# Tuning a nanobody against a MoaD/ThiS family protein

The target is a protein from Bacillaceae in the MoaD/ThiS family of small sulfur carriers. The site is a patch of beta strands and the loops around them.

Target sequence: MSVQITFSGSLVNQSTPEVWNVLEEEFESVILLLKKEKPSLYKKIIDSNGNFRSFVGVYLNGTQLEGHFKDIKLRQNDEVLFIGSVAGG

Starting nanobody sequence: QVQLVESGGGLVQAGGSLRLSCAASGFTGEIFLLRWYRQAPGKEREWVAAINVVTGSTYYADSVKGRFTISRDNAKNTVYLQMNSLKPEDTAVYYCNVLALDEGGRLQDYWGQGTQVTVSA

Co-folded model of the target and the binder:
Amino acid sequence: MSVQITFSGSLVNQSTPEVWNVLEEEFESVILLLKKEKPSLYKKIIDSNGNFRSFVGVYLNGTQLEGHFKDIKLRQNDEVLFIGSVAGG
Amino acid sequence: QVQLVESGGGLVQAGGSLRLSCAASGFTGEIFLLRWYRQAPGKEREWVAAINVVTGSTYYADSVKGRFTISRDNAKNTVYLQMNSLKPEDTAVYYCNVLALDEGGRLQDYWGQGTQVTVSA
């Protein structure tokens, strides 16, 4: 099972998005992988209470995820999009 | 400024087809999703289809899968919705939506004014 994760350029402080391909079956496992592999990016996305930060948009296959993601299952070719809403420049 | 202009709506008999267009212009920030929504009388607006601009992937609500096709013109920010095998249940105002960053880097949903689709029995 392959899931594609895109981080907006604004979120990763790059001119182009960063894309990961992962073999996770649960959305929460993607969050744990993020915490392990990119802790500074994790802290931009997840607050101290374990919730998405208010200016980060999170989308699964084009549909916004609200703050409850523990039980979300991922399927082959699912796409997750993390978008940072940060001031330009 | 940002403008979204839908066209292509109208009256059609059940089983027929329509193609909706959405011309998008004036975006200064990064664009992430191009989407269609619809709202039937007395109902909440519902998502219909999406394109992920970064990957090119397309997604559909179960109620339209196999009948509707979302596409875009890569040279222009124009989004299409090809609607085949139309049913009276597809009667709604169809809205174009673009998810993008504004000039200040804030994430915004941009909406068109909508175009009416009416499917008669």
């Amino acid at each position: 099972m392959s899931v594609q994760i895109t981080f907006s350029g604004s979120l990763v402080n790059q001119s182009t998005p960063e894309v990961w391909n992962v073999l996770e079956e649960e959305f929460e496992s993607v969050i744990l992988l993020l915490k392990k592999e990119k802790p500074s990016l994790y802290k931009k996305i997840i607050d101290s209470n374990g919730n998405f930060r208010s200016f980060v948009g999170v989308y699964l296959n084009g549909t916004q995820l609200e703050g409850h993601f523990k039980d979300i299952k991922l399927r082959q070719n699912d796409e997750v999009l993390f978008i940072g809403s940060v001031a330009g420049g | 400024q940002v403008q979204l202009v839908e066209s292509g709506g109208g009256l059609v008999q059940a089983g027929g087809s329509l193609r909706l267009s959405c011309a998008a212009s004036g975006f200064t920030g990064e664009i992430f999703l191009l989407r269609w929504y619809r709202q039937a009388p007395g109902k909440e607006r519902e998502w219909v289809a999406a394109i992920n601009v970064v990957t090119g992937s397309t997604y559909y609500a179960d109620s339209v899968k196999g009948r509707f096709t979302i596409s875009r013109d890569n040279a222009k920010n124009t989004v299409y919705l090809q609607m085949n095998s139309l049913k009276p249940e597809d009667t709604a105002v169809y809205y174009c939506n673009v998810l993008a960053l504004d000039e200040g880097g804030r994430l915004q949903d941009y909406w068109g004014q909508g175009t009416q689709v009416t499917v008669s029995a």

Residues are numbered sequentially along each chain, not by an antibody scheme. The target's strands present T6, Y59, E79, L81 and I83, bordered by loop residues including S8, P17, N61, G62, S85 and V86.

All structures and effects on binding here are computed, not measured. Each round makes one substitution in the reference, the best design so far, which is initially the starting nanobody.

## Round 1: N52D

What happens when N52, in the binder's CDR2, becomes aspartate? The variant is predicted to bind far worse, and the reference stands.

N52 hydrogen bonds to the target's E79, whereas the variant has no reliable modelled pose. Aspartate keeps the size of asparagine but loses its hydrogen bond donor and adds a negative charge, which E79 probably repels.

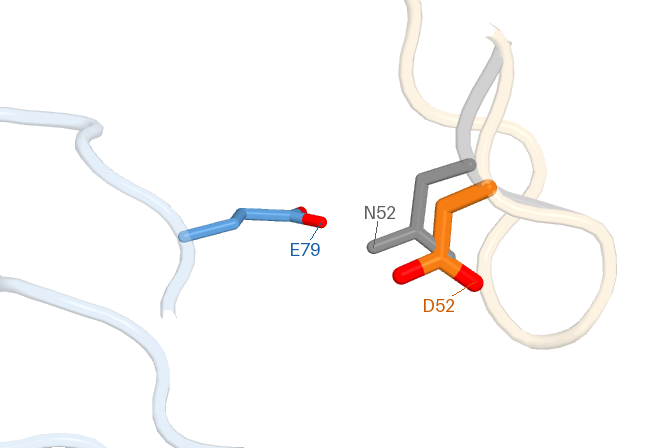
N52D near the target's E79, with the old side chain gray, the new one orange and target residues blue. Dashes in these pictures mark polar contacts in a single prediction; some don't hold up in repeat predictions, and the text doesn't count them.

## Round 2: F32Y

How does the binder respond to a hydroxyl on F32, in CDR1? Predicted affinity increases, and F32Y enters the reference.

Both rings rest against the target's S8, L81 and I83, and the binder's framework residue W47 now meets the target's T63. Tyrosine may suit a spot where hydrophobic and polar residues adjoin, though no new hydrogen bond appears to explain the gain.

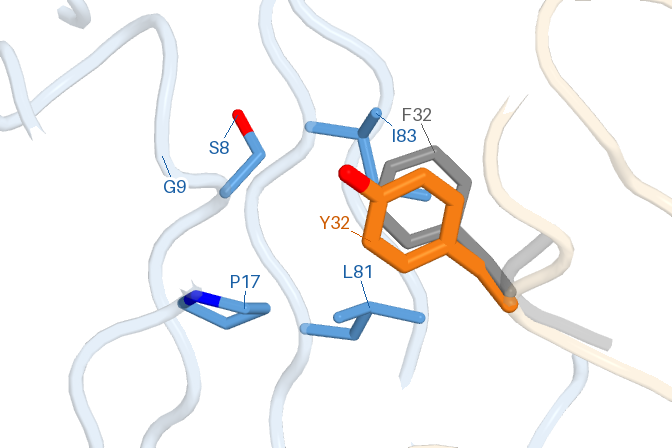
F32Y with the target's S8, G9, P17, L81 and I83.

## Round 3: G104Y

What does a tyrosine do in place of G104, in the binder's CDR3? Predicted binding is about the same, so glycine stays.

Either residue only grazes the target's V86. The position seems to lie at the rim, where a ring has room but little to pack against.

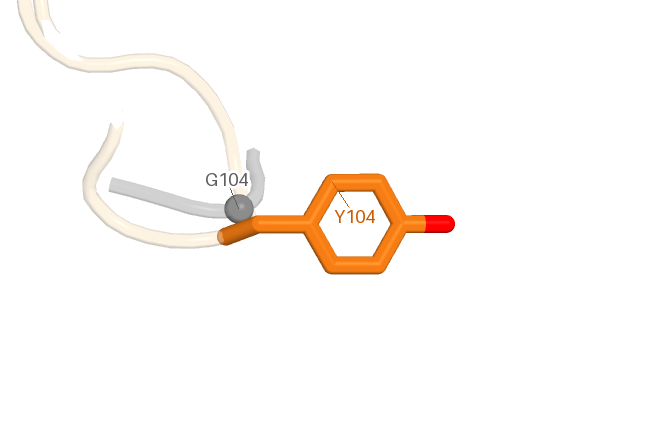
G104Y, with no target residue close enough to be drawn.

## Round 4: R35Y

And if tyrosine replaces R35, in the binder's CDR1? This is predicted to weaken binding greatly, and arginine is kept.

R35 hydrogen bonds to the backbone of the target's G62. With tyrosine, the complex cannot be modelled with confidence. A rigid ring probably cannot put a donor where the long, flexible arginine does.

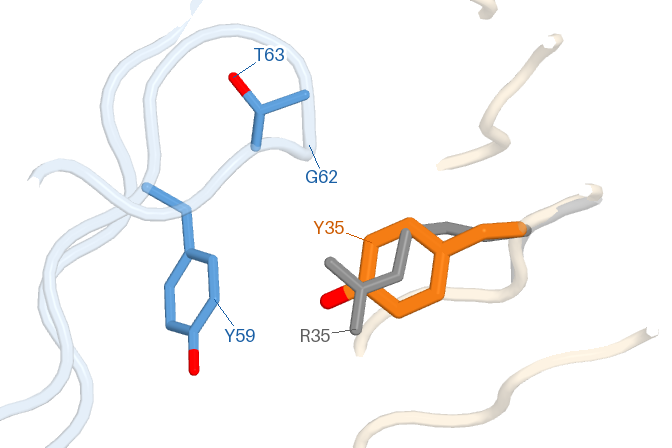
R35Y laid onto the earlier design's pose, with the target's Y59, G62 and T63.

## Round 5: Y32I

What follows from changing the binder's Y32 to isoleucine? Predicted affinity decreases sharply, leaving the reference unchanged.

Y32 covers the target's S8, L81 and I83, but the variant finds no convincing pose. Being hydrophobic is apparently not enough: isoleucine lacks the reach and flat face that phenylalanine and tyrosine share.

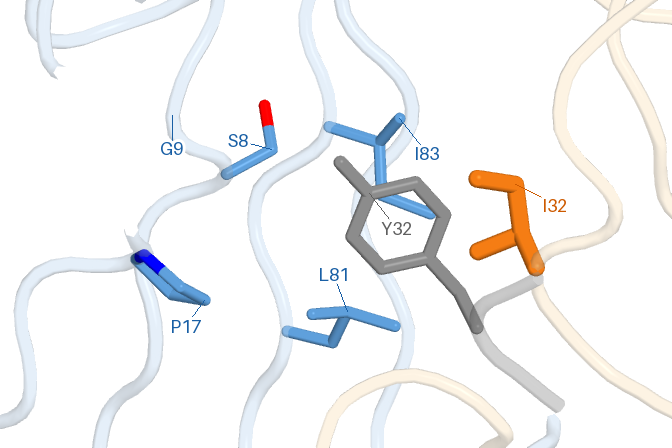
Y32I with the target's S8, G9, P17, L81 and I83.

## Round 6: N52Y

How does tyrosine fare at the binder's position 52? It is predicted to destabilize the complex severely and is not adopted.

In the reference, N52 both touches and hydrogen bonds to the target's E79. The variant's placement is uncertain, plausibly because the ring is too bulky for the space beside that glutamate.

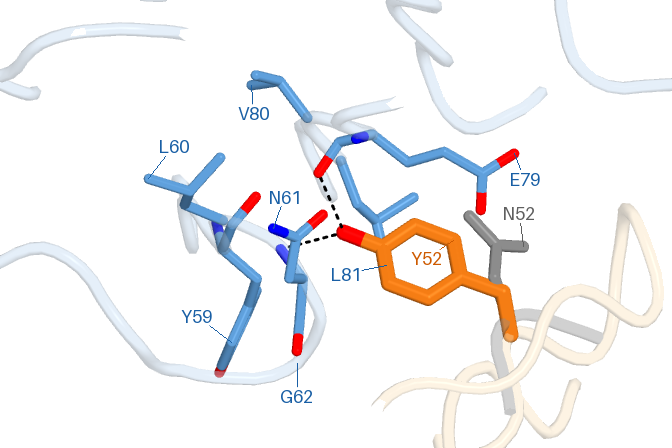
N52Y with the target's Y59, L60, N61, G62, E79, V80 and L81.

## Round 7: Y32P

What is the effect of proline in place of the binder's Y32? Predicted binding is much weaker, so tyrosine remains.

No dependable pose replaces the packing on the target's S8, L81 and I83. Like isoleucine, proline removes the aromatic surface, and its constrained backbone may also reshape CDR1.

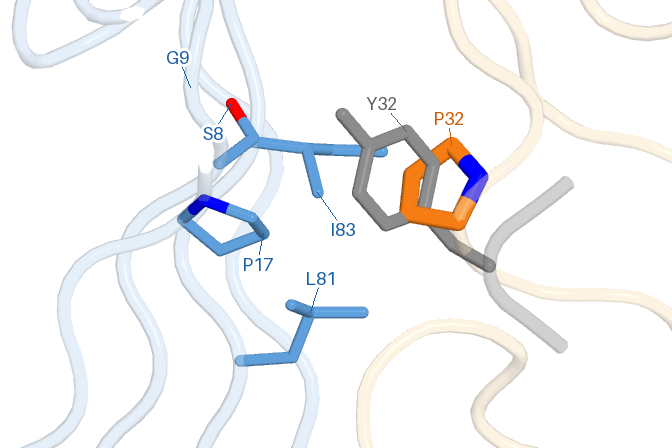
Y32P with the target's S8, G9, P17, L81 and I83.

## Round 8: L107G

What if L107, in the binder's CDR3, is reduced to glycine? The design is predicted to bind worse, and leucine is retained.

L107 lies against the target's I83 while its backbone hydrogen bonds to S85. Glycine instead pairs with the backbone of the target's G84, and other contacts shift. The binder's G105 loses its backbone bond to V86, and its V54 leaves P17. The binder's Y32 picks up P17 and a hydrogen bond to the G9 backbone, and its L99 reaches I83.

These gains seem not to compensate, suggesting that leucine both covers I83 and holds CDR3 in register.

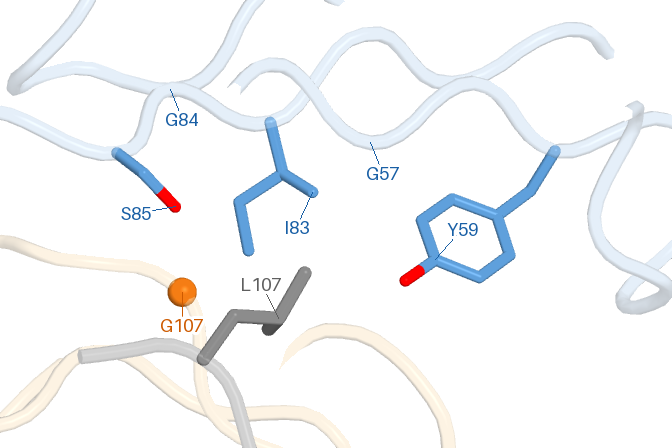
L107G with the target's G57, Y59, I83, G84 and S85.

## Round 9: R35Q

What comes of glutamine at the binder's position 35? Predicted affinity decreases steeply, and R35 stays.

The variant yields no trustworthy pose. Glutamine can donate hydrogen bonds, but it is shorter than arginine and uncharged. Together with R35Y, this suggests that gripping the target's G62 backbone takes arginine's reach, its charge or both.

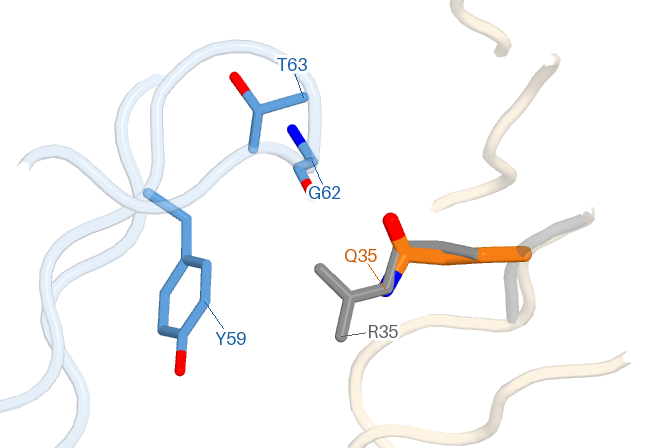
R35Q laid onto the earlier design's pose, with the target's Y59, G62 and T63.

## Round 10: L99I

What changes when L99, in the binder's CDR3, becomes its isomer isoleucine? The substitution is predicted to strengthen binding and joins F32Y in the reference.

Both side chains lean on the target's Y59, so the contacts do not explain the difference. Branching closer to the backbone might fit that ring better or steady the base of CDR3.

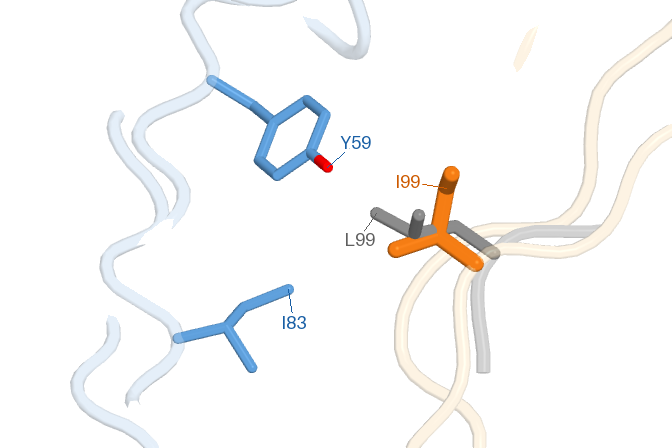
L99I with the target's Y59 and I83.

## Round 11: N52L

How does leucine compare with the binder's N52? Predicted affinity is essentially unchanged, and the reference keeps asparagine.

Leucine trades the hydrogen bond to the target's E79 for packing against N61 and E79, while the binder's Y59 gains a hydrogen bond to the target's N77 backbone. The bond from position 52 thus looks replaceable, which points to charge and bulk as the likelier problems with aspartate and tyrosine.

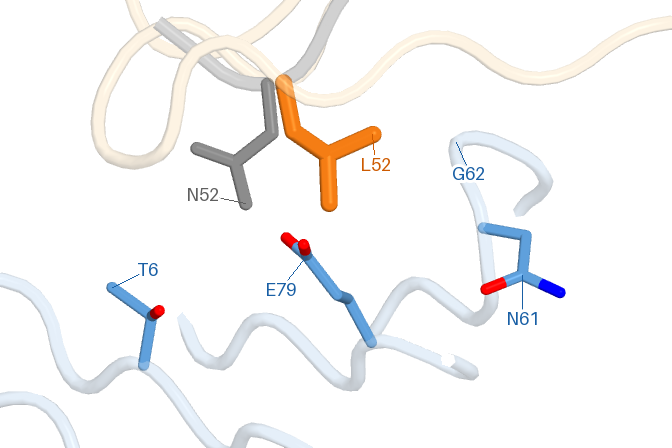
N52L with the target's T6, N61, G62 and E79.

## Round 12: N52Q

What happens when the binder's N52 is lengthened to glutamine? Predicted binding is stronger, and N52Q is carried forward.

The amide switches its hydrogen bond from the target's E79 to T6, and the side chain also touches L81. The extra methylene probably brings a new partner within reach without adding charge or a bulky ring. E79 still has hydrogen bond partners elsewhere in CDR2.

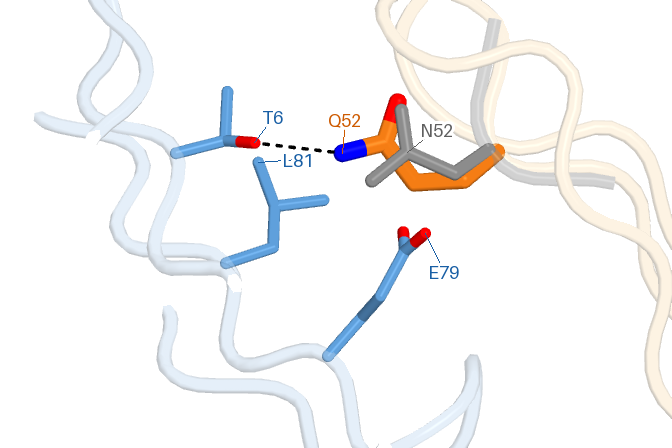
N52Q with the target's T6, E79 and L81.

## Round 13: Y59F

What does removing the hydroxyl from the binder's own Y59, in CDR2, do? It is predicted to stabilize the complex, and Y59F becomes part of the reference.

Phenylalanine keeps the packing on the target's N61 and E79 but gives up the hydrogen bond to E79. With the binder's T55 and S57 already bonded to that glutamate, the hydroxyl may not repay the cost of shedding its water.

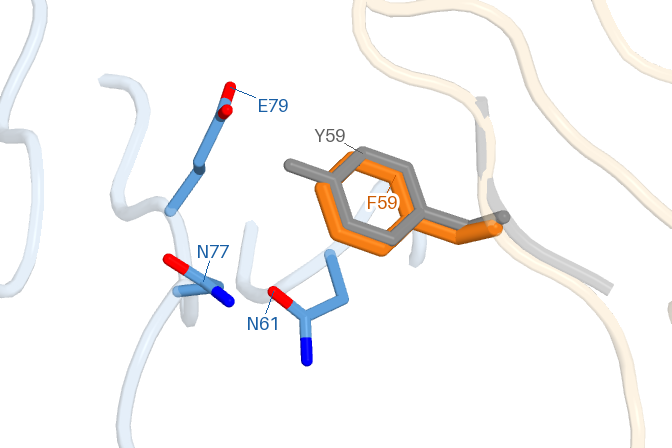
Y59F with the target's N61, N77 and E79.

## Round 14: L101D

What is the result of aspartate at L101, in the binder's CDR3? The variant is predicted to bind much worse and is set aside.

Leucine only brushes the target's I83 and G84, and aspartate makes no consistent contact at all. The binder's Y32 also loses the target's L81, and its G105 loses the backbone bond to V86. A charge left without a partner near a hydrophobic patch may unsettle the neighbouring loops.

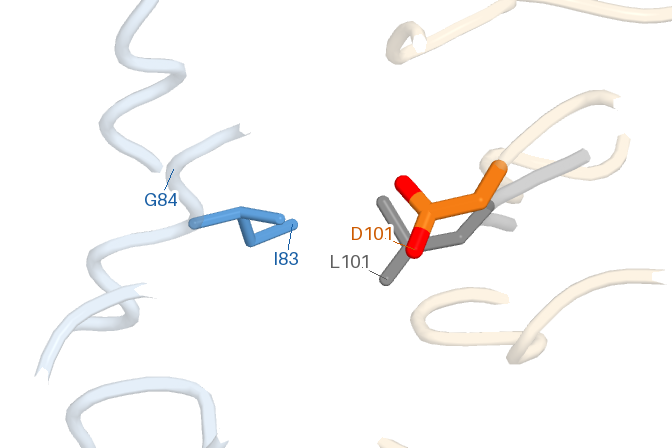
L101D with the target's I83 and G84.

## Round 15: F59Q

And if the binder's F59 becomes glutamine? Predicted affinity decreases by a large margin, so phenylalanine stays.

Glutamine still touches the target's N61 and adds a hydrogen bond to the N77 backbone, but it no longer packs on E79. Comparing tyrosine, phenylalanine and glutamine suggests that the ring matters more here than a polar tip.

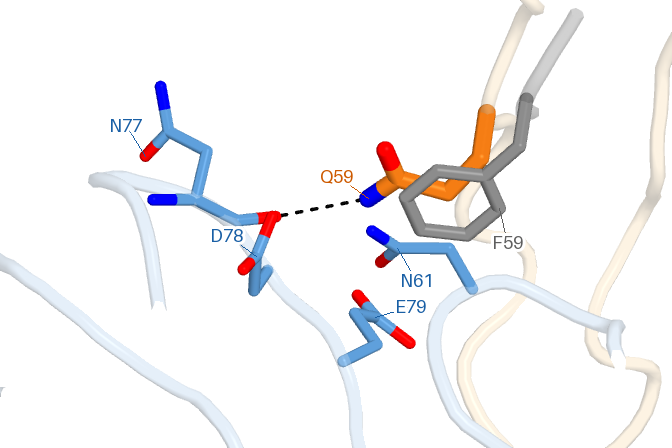
F59Q with the target's N61, N77, D78 and E79.

## Round 16: Q52W

How does the design respond to tryptophan in place of the binder's Q52? The change is predicted to weaken binding greatly, and glutamine is kept.

Tryptophan contacts the target's L81 but forfeits the hydrogen bond to T6. Around it, the binder's Y32 loses L81, its L33 loses G62 and its V54 loses T6. The large ring probably pushes its neighbours off the target, consistent with the result for tyrosine here.

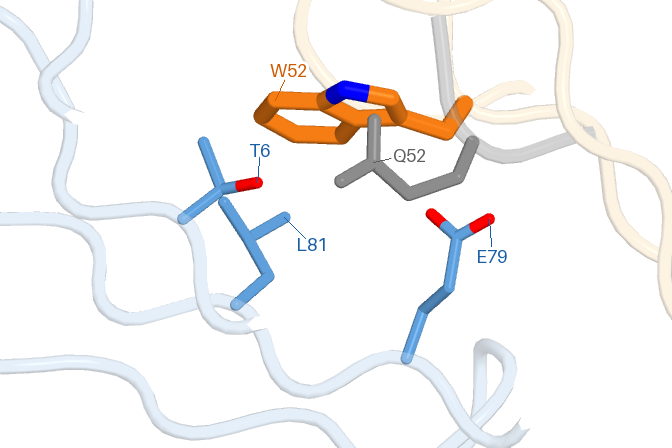
Q52W with the target's T6, E79 and L81.

## Round 17: L101E

What does glutamate do at the binder's position 101? Predicted binding is about level with the reference, which keeps L101.

Where leucine skims the surface, glutamate packs on the target's I83 and hydrogen bonds to S8, S10 and the G84 backbone. The binder's Y32 gains a bond to the G9 backbone, and its R106 meets V86. However, the binder's G105 moves its backbone bond from V86 to S85, and its L107 loses the bond to S85.

Glutamate seems long enough to reach partners that aspartate cannot, but desolvating its charge and shifting CDR3 may cancel the benefit.

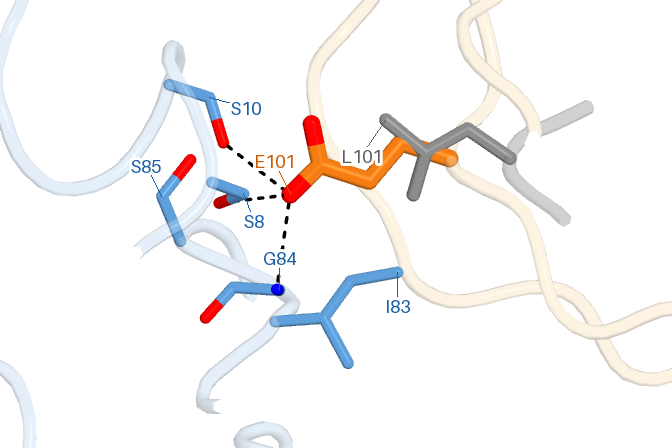
L101E with the target's S8, S10, I83, G84 and S85.

## The best design

The best design combines F32Y, N52Q, Y59F and L99I. It is predicted to bind far better than the starting nanobody, with a confidently modelled interface.

Final sequence: QVQLVESGGGLVQAGGSLRLSCAASGFTGEIYLLRWYRQAPGKEREWVAAIQVVTGSTFYADSVKGRFTISRDNAKNTVYLQMNSLKPEDTAVYYCNVIALDEGGRLQDYWGQGTQVTVSA

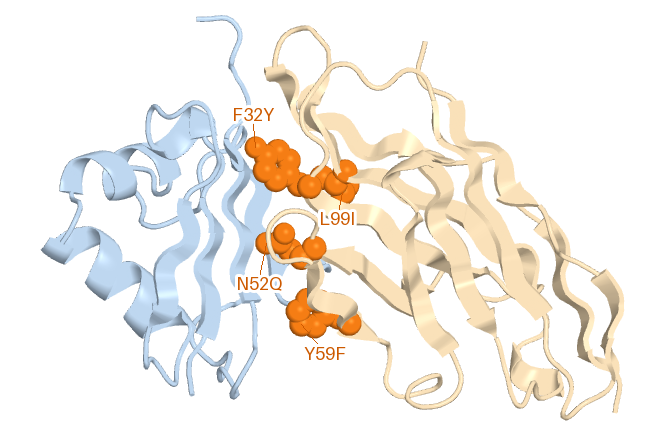
The whole final complex, with the target pale blue, the binder pale orange and the side chains that differ from the start as orange spheres.

## What this target wants

The predictions favor an aromatic ring at binder position 32, preferably tyrosine, over the target's S8, P17, L81 and I83. They favor arginine at 35 to reach the target's G62 backbone, and isoleucine at 99 against the target's Y59. Leucine at 107 covers I83 and appears to help CDR3 keep its backbone bonds to S85 and V86.

In CDR2, they favor glutamine at 52 to hydrogen bond to the target's T6, and phenylalanine at 59 to pack on N61 and E79. The binder's T55 and S57 supply hydrogen bonds to E79, and its L33, W47 and V54 add packing, although none of these was varied.

The changes to avoid, by these predictions, are aspartate or a large ring at 52, losing the ring at 32 or 59, tyrosine or glutamine at 35, aspartate at 101 and glycine at 107. Extra bulk at 104 and extra hydrogen bonds from 101 bring no predicted gain. Every favored substitution is a small adjustment to a side chain already touching the target.